The target is a DUF2922 domain-containing protein from Lactobacillus.

Target sequence: MNKVLKLIFNNSKGKTSVITLHNPKSVDADTAKAAMQKIIDANIFDNAEINPYATIVGAKYYETQSTPIFDAE

Starting antibody Fv, numbered sequentially along each chain: VH: QVQLQQSGPGLVKPSQTLSLTCGISGDSVSNTGSSWNWLRQSPSRGLEWLGRTFYKSKWINDYAVSMKSRITINPDTSRNQFSLQLNSVTPEDTAVYYCARRGGIGGGRGKTAFDVWGRGTLVTVSS VL: QSVLTQPPSASGTPGQRVTISCSGSSSFIGYGGANWYQQVPGKPPKLLIYYANKRPSGVSDRFSGSKSGTSASLAISGLQSEDEADYYCEAFEILNGEFVFGGGTKLTVL

Here is the predicted structure of the unmutated complex.
Amino acid sequence: MNKVLKLIFNNSKGKTSVITLHNPKSVDADTAKAAMQKIIDANIFDNAEINPYATIVGAKYYETQSTPIFDAE
Amino acid sequence: QVQLQQSGPGLVKPSQTLSLTCGISGDSVSNTGSSWNWLRQSPSRGLEWLGRTFYKSKWINDYAVSMKSRITINPDTSRNQFSLQLNSVTPEDTAVYYCARRGGIGGGRGKTAFDVWGRGTLVTVSS
Amino acid sequence: QSVLTQPPSASGTPGQRVTISCSGSSSFIGYGGANWYQQVPGKPPKLLIYYANKRPSGVSDRFSGSKSGTSASLAISGLQSEDEADYYCEAFEILNGEFVFGGGTKLTVL
Repeated sequence: MNKVLKLIFNNSKGKTSVITLHNPKSVDADTAKAAMQKIIDANIFDNAEINPYATIVGAKYYETQSTPIFDAE
Repeated sequence: QVQLQQSGPGLVKPSQTLSLTCGISGDSVSNTGSSWNWLRQSPSRGLEWLGRTFYKSKWINDYAVSMKSRITINPDTSRNQFSLQLNSVTPEDTAVYYCARRGGIGGGRGKTAFDVWGRGTLVTVSS
Repeated sequence: QSVLTQPPSASGTPGQRVTISCSGSSSFIGYGGANWYQQVPGKPPKLLIYYANKRPSGVSDRFSGSKSGTSASLAISGLQSEDEADYYCEAFEILNGEFVFGGGTKLTVL
């Protein structure tokens, strides 16, 4: 199974910006919100005109699964 | 040109409060482009960020998860300094303590890296 | 224990190129890179590289940084005896929301 955690923000122009964590530990909503607020406050972007992490939109797990129909041998 | 001047006692008894002060010249503690940080370094734990204070529409404090039950960092705008108080110390808190600015590199306004450091204060916790 | 992993030591001969790695799967390295610091014994750390690959004024262009995935690398070219020091990477740890340092790499110039 391929499972990722997506932390979803709006940038300072109102467009989405996403941080993706691969194979994440399970987190609850309060932990995710607190981490996302610290990313906003950390100011870890360069001198760009756009703040990529301006407001919190949400956090979601995405999980994908493939079921083979056949494999050539 | 920004300089940080640390002061405070180098010996603290177990269970007491460690208290340090960092004076700032060449910048303002209320400068929104900077944050004001405490760190420490010991052989057993290496280099650790403890927390920060900074101004963004209001004063914000941000502490390492492991420290937040014992730590307080306060700005003092009238003296242009910021302080560290660490309660209930044990010998494991023995370390060199640093204050550091995170901000303003190459004229930038972001808080991008720890670009100015104090000289360090060895604090020994011993009876 | 450390969120950021560095080799504990590295070595090279004068004039050579050496690299020091830093990795952390839950770190912000992939989005903003790592910062790198040099520490000579008895002194505070000194910023060498910020935002993955940028040098502050006064830092030699022999020092360079890069990133790939959740890993960062510091390279020192034209190695000199004064480069013998401890080197630390630093990055934002995403889930705890705090700045973290690697365990450090002691560089020896042979």

Every structure and binding outcome here comes from prediction, and none is measured.

Q: What happens with heavy-chain R to L at position 109, in CDR-H3?

A: Predicted binding is about the same, so the starting design remains the template, the best so far. Arginine grazes target N43 and leucine grazes target N47, while heavy-chain T112 gains contact with target I44.

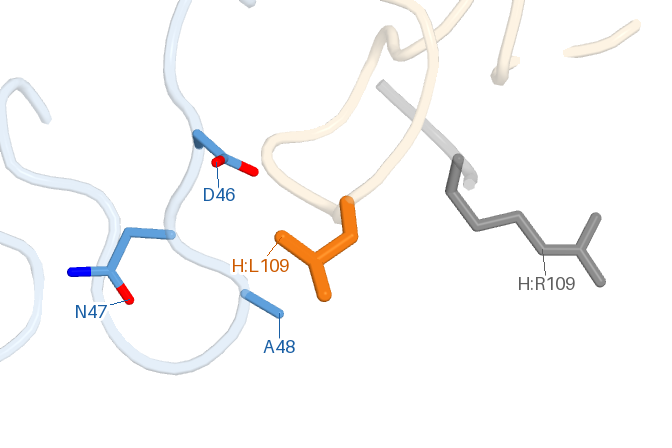
Heavy-chain R to L at position 109 near target D46, N47 and A48 (blue), with the old side chain (gray) overlaid on the pose of the new one (orange). In every panel, a dashed line is a polar contact in that particular model; some don't hold up in repeat predictions, and the text doesn't count them.

Q: How does light-chain L to Y at position 95, in CDR-L3, fare?

A: The calculation shows no real preference, and the template stays. Leucine rests against target L21. Tyrosine also reaches target K25 and V27 and hydrogen-bonds to the K25 backbone, yet the wider contact brings no clear gain.

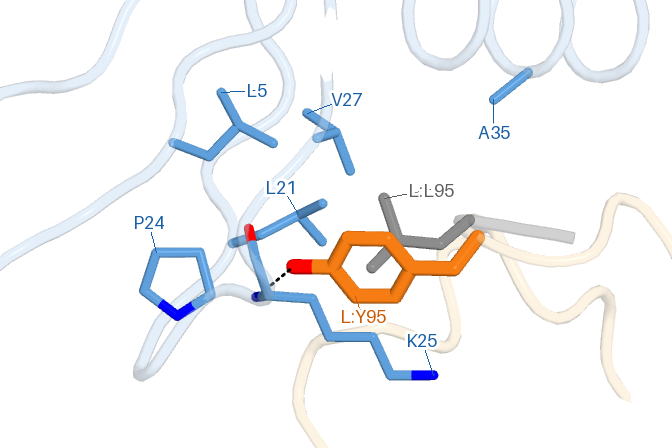
Light-chain L to Y at position 95, with target L21, K25 and V27.

Q: What about light-chain Y to I at position 51, in CDR-L2?

A: The swap is expected to make little difference and is not kept. Tyrosine covers target I44, F45 and D46 and hydrogen-bonds to the D46 backbone. Isoleucine only leans on D46, so the ring and its bond appear dispensable.

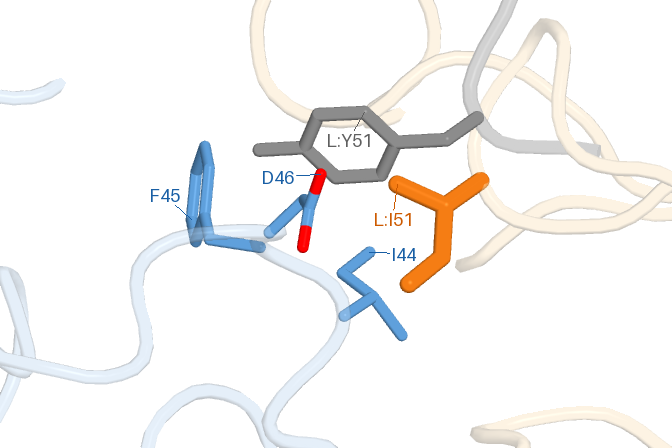
Light-chain Y to I at position 51, with target I44, F45 and D46.

Q: What if heavy-chain G to V at position 110 (CDR-H3) joins light-chain Y to I at position 51 and G to Q at position 97 (CDR-L3)?

A: This candidate is predicted to bind far worse. In the template, heavy-chain G110 skims target N43 and light-chain G97 skims target K38; the new complex cannot be modelled reliably. Since the position 51 swap is neutral alone, suspicion falls on replacing one or both glycines.

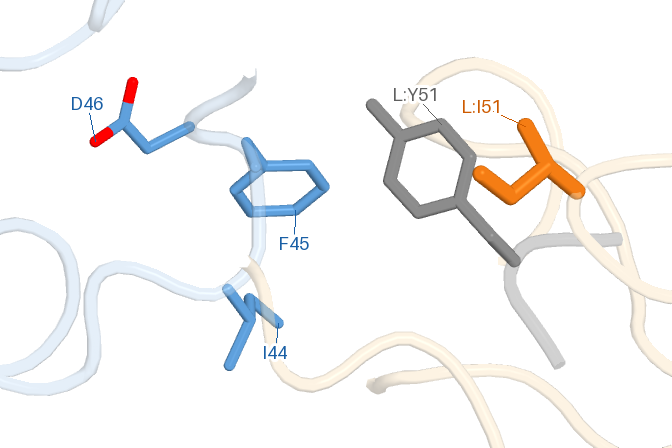
Light-chain Y to I at position 51, beside target I44, F45 and D46.

Q: And light-chain G to F at position 97, alone?

A: It is expected to hurt. Glycine's faint contact with target K38 gives way to an uncertain pose. The loop may need glycine's small size or flexibility, but no dependable contacts confirm this.

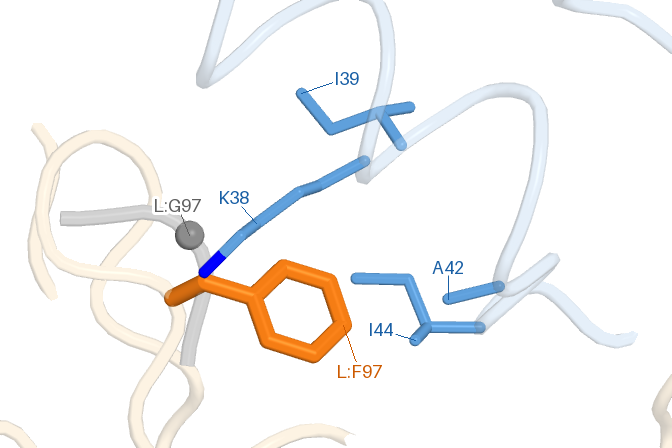
Light-chain G to F at position 97, with target K38, I39 and A42.

Q: What comes of heavy-chain T to R at position 112, in CDR-H3?

A: Predicted binding hardly moves, and threonine stays. It brushes target N43 and F45, whereas arginine lies against target D46. Despite the opposite charges, no salt bridge appears.

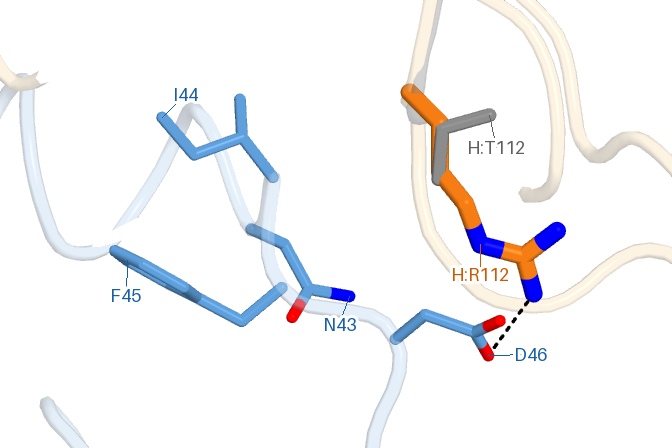
Heavy-chain T to R at position 112, with target N43, F45 and D46.

Q: How does heavy-chain K to R at position 111, in CDR-H3, fare?

A: It is predicted to bind better and becomes the template. Lysine only grazes target A42 and N43. Arginine hydrogen-bonds to the backbone of target D41, and its own backbone pairs with that of target N43. Its broad guanidinium group, rich in hydrogen-bond donors, may anchor the loop at the end of the target helix.

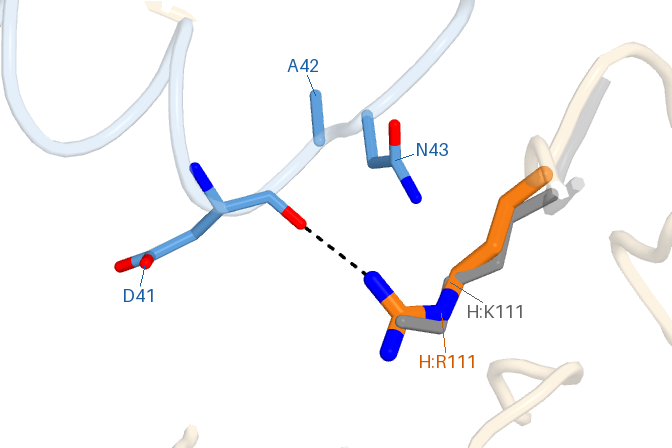
Heavy-chain K to R at position 111, with target D41, A42 and N43.

Q: What about light-chain L to M at position 95?

A: The calculation rates it about level, so the template stands. Flexible methionine keeps leucine's contact with target L21 and adds V27 and A35. Heavy-chain R109 loses contact with target A48, perhaps offsetting this.

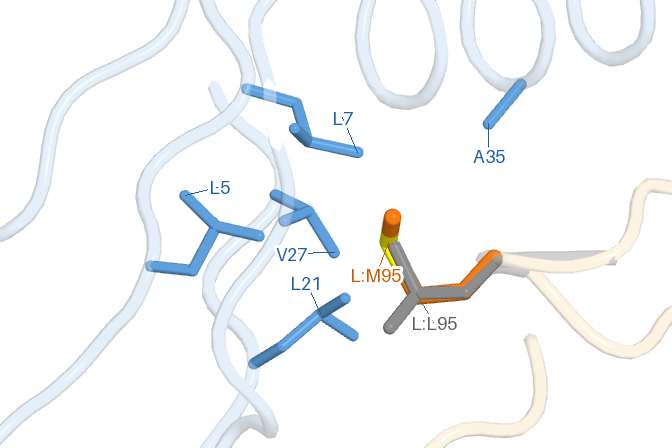
Light-chain L to M at position 95, with target L21, V27 and A35.

Q: What if heavy-chain I to L at position 60 (CDR-H2) joins light-chain Y to I at position 51 and L to Y at position 95?

A: This candidate is predicted to bind far better, and all three swaps enter the template. Heavy-chain position 60 still only skims target D41. Light-chain I51 keeps target F45 but gives up D46. Light-chain Y95 extends from target L21 to K25 and V27, hydrogen-bonding to the K25 backbone.

Elsewhere, heavy-chain T112 and light-chain S26 gain hydrogen bonds to the backbones of target I44 and H22, respectively, while light-chain F28 leaves target I19, I44 and Y53. Both light-chain swaps are neutral singly on the starting design, so the gain may reflect a joint resettling of the loops. No single swap can take the credit.

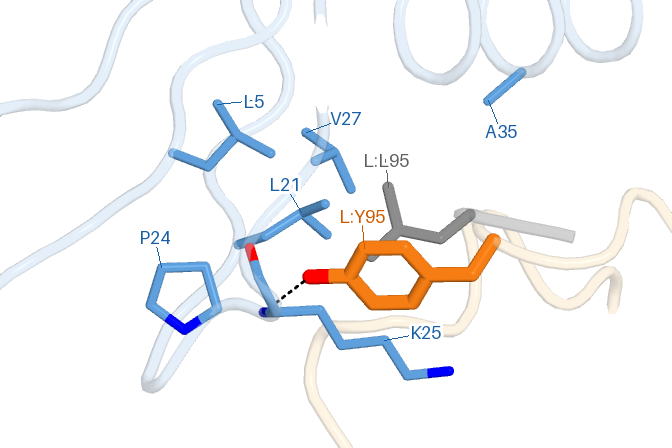
Light-chain L to Y at position 95, beside target L21, K25 and V27.

Q: What happens with light-chain I to W at position 94, in CDR-L3?

A: The calculation strongly disfavors it. Isoleucine sits against target L21 and I39; tryptophan keeps L21, loses I39 and reaches L5, L7 and A35. Its bulk seems to dislodge light-chain Y95, which loses its contact with target L21 and its bond to K25.

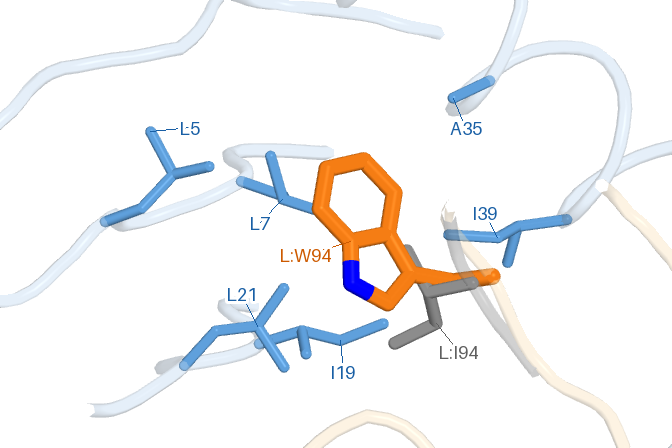
Light-chain I to W at position 94, with target L5, L7, L21, A35 and I39.

Q: And heavy-chain G to S at position 108, in CDR-H3?

A: This swap is expected to help and joins the template. Glycine hovers near target D46, N47 and A48, while serine settles against N47. A small polar side chain plausibly suits this polar loop, even though heavy-chain R109 loses its packing against target D46.

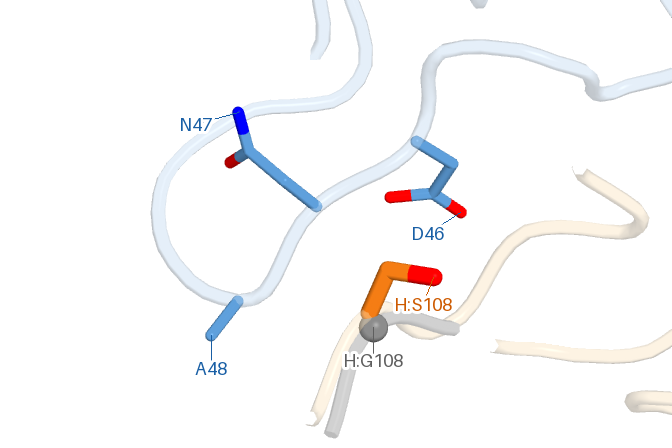
Heavy-chain G to S at position 108, with target D46, N47 and A48.

Q: What comes of light-chain I to F at position 94?

A: The candidate is predicted to bind far worse. Phenylalanine retains target L21 and I39 and adds L7 and I19, but heavy-chain S108 loses target N47 and heavy-chain T112 loses its bond to target I44. As with tryptophan, fitting in a ring seems to cost contacts elsewhere.

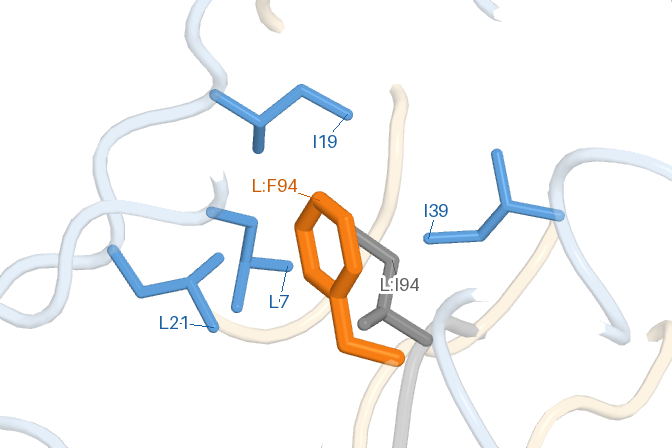
Light-chain I to F at position 94, with target L7, I19, L21 and I39.

Q: How does light-chain I to L at position 29, in CDR-L1, fare?

A: Predicted binding is essentially unchanged, and isoleucine stays. Both isomers nestle against target I19, I39, F45 and Y53, suggesting that this hydrophobic patch accepts either shape.

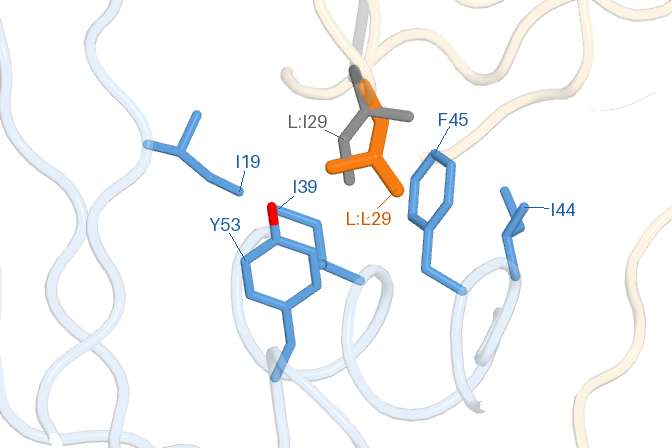
Light-chain I to L at position 29, with target I19, I39, F45 and Y53.

Q: What about heavy-chain G to N at position 110?

A: It is expected to hurt greatly. Glycine's backbone hydrogen-bonds to that of target D46; asparagine instead bonds to target N43 and the F45 backbone. Heavy-chain R109 also loses its backbone pairing with target D46, and heavy-chain S108 loses target N47. Glycine probably permits a close backbone approach that the new bonds cannot replace.

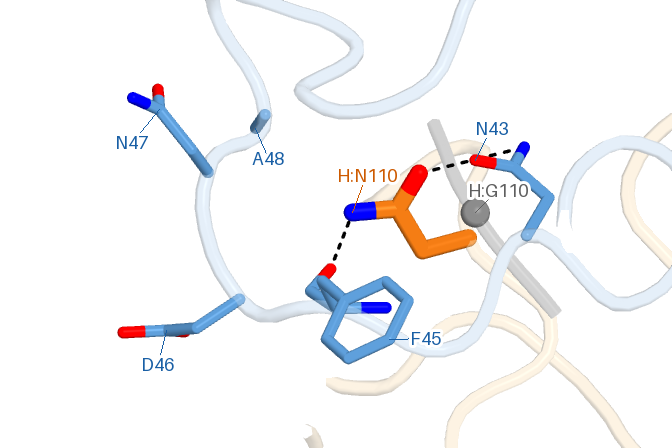
Heavy-chain G to N at position 110, with target N43, F45 and D46.

Q: What happens with light-chain Y to E at position 95?

A: It is heavily disfavored by the calculation. Glutamate keeps the contact and backbone bond with target K25 but loses L21 and V27, and heavy-chain S108 and T112 lose contacts too. A charge likely suits this greasy surface less than leucine, methionine or tyrosine does.

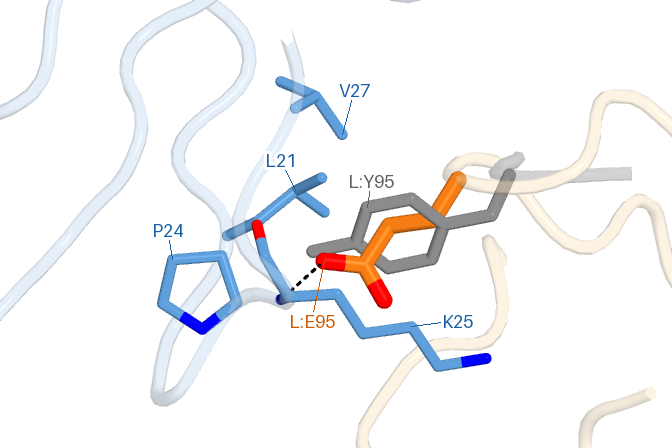
Light-chain Y to E at position 95, with target L21, K25 and V27.

Q: What if light-chain I to L at position 29, G to E at position 30 (CDR-L1) and G to S at position 97 come together?

A: This candidate is predicted to bind far worse. Light-chain L29 has no stable hold on the hydrophobic patch that isoleucine occupies. Where the glycines only brush target F45 and K38, light-chain E30 now bonds to target H22 and light-chain S97 presses on target K38. Since leucine alone is tolerated, the glycine swaps may be displacing CDR-L1, though their effects cannot be separated.

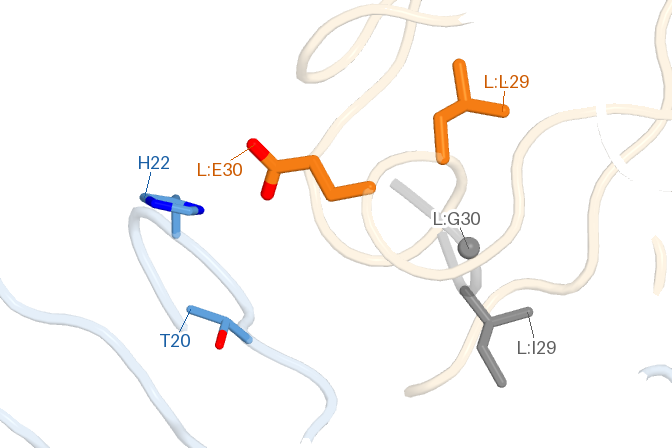
Light-chain I to L at position 29 and G to E at position 30, with target T20 and H22 and the old binder overlaid on the new pose.

Q: What comes of heavy-chain F to K at position 54 (CDR-H2) and G to R at position 110, with light-chain Y to Q at position 95?

A: The calculation strongly disfavors the combination. The original residues meet target D41, the D46 backbone and the surface around L21, respectively. The candidate has no trustworthy pose, so contacts cannot assign the blame, though the result fits the other replacements of heavy-chain G110.

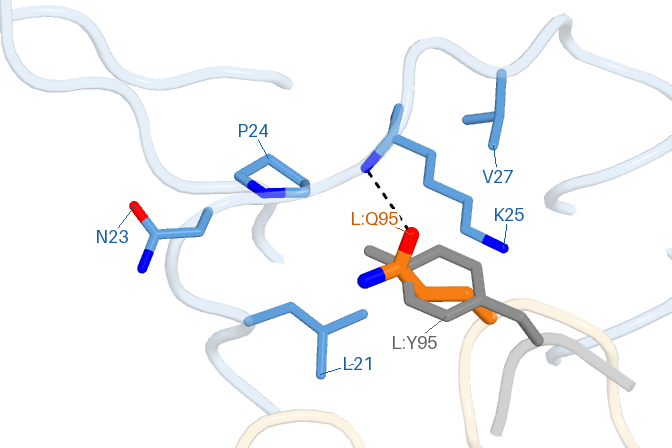
Light-chain Y to Q at position 95, with target L21, K25 and V27.

Q: How does heavy-chain F to L at position 54 fare?

A: It is predicted to bind about as well, and the template stays. Phenylalanine lies against target D41, which leucine scarcely reaches, so that contact seems to contribute little.

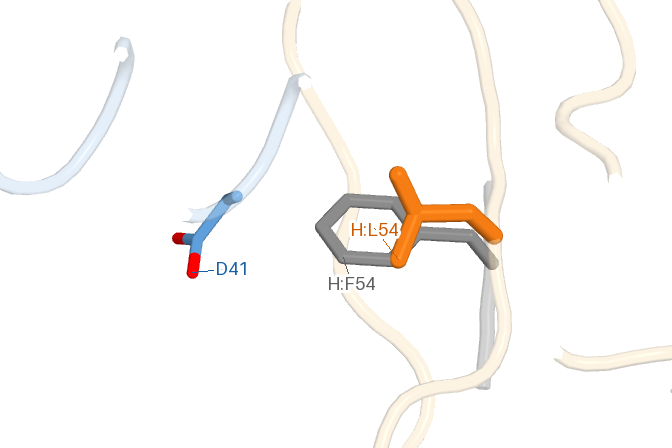
Heavy-chain F to L at position 54, with target D41.

The best design overall is: VH: QVQLQQSGPGLVKPSQTLSLTCGISGDSVSNTGSSWNWLRQSPSRGLEWLGRTFYKSKWLNDYAVSMKSRITINPDTSRNQFSLQLNSVTPEDTAVYYCARRGGIGGSRGRTAFDVWGRGTLVTVSS VL: QSVLTQPPSASGTPGQRVTISCSGSSSFIGYGGANWYQQVPGKPPKLLIYIANKRPSGVSDRFSGSKSGTSASLAISGLQSEDEADYYCEAFEIYNGEFVFGGGTKLTVL

It carries heavy-chain I to L at position 60, G to S at position 108 and K to R at position 111, plus light-chain Y to I at position 51 and L to Y at position 95. It is predicted to bind far better than the start, with a confidently modelled interface.

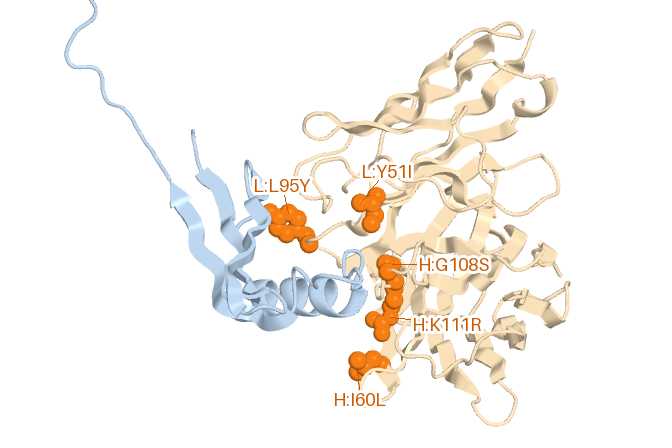
The final complex, with the target pale blue, the binder pale orange and side chains that differ from the start as orange spheres.

Against this target, the predictions favor a CDR-H3 that follows target D41 through A48 and hydrogen-bonds to its backbone. On the heavy chain, that means a small serine at 108, glycine at 110 and arginine at 111, supported by R109 and T112. They also favor hydrophobic cover from the light chain: isoleucine or leucine at 29 for the patch around target I19 and F45, compact isoleucine at 94 for target L21 and I39, and tyrosine at 95, alongside its companion swaps, for target L21, K25 and V27. The heavy-chain K56 salt bridge to target D41 and the packing of light-chain F92 and F99 are part of the modelled interface but go untested.

The predictions argue against large rings at light-chain 94, a negative charge at light-chain 95, and replacing heavy-chain G110 or, less certainly, light-chain G97. Extra contacts at one residue are not expected to help when they disturb the backbone hydrogen bonds elsewhere.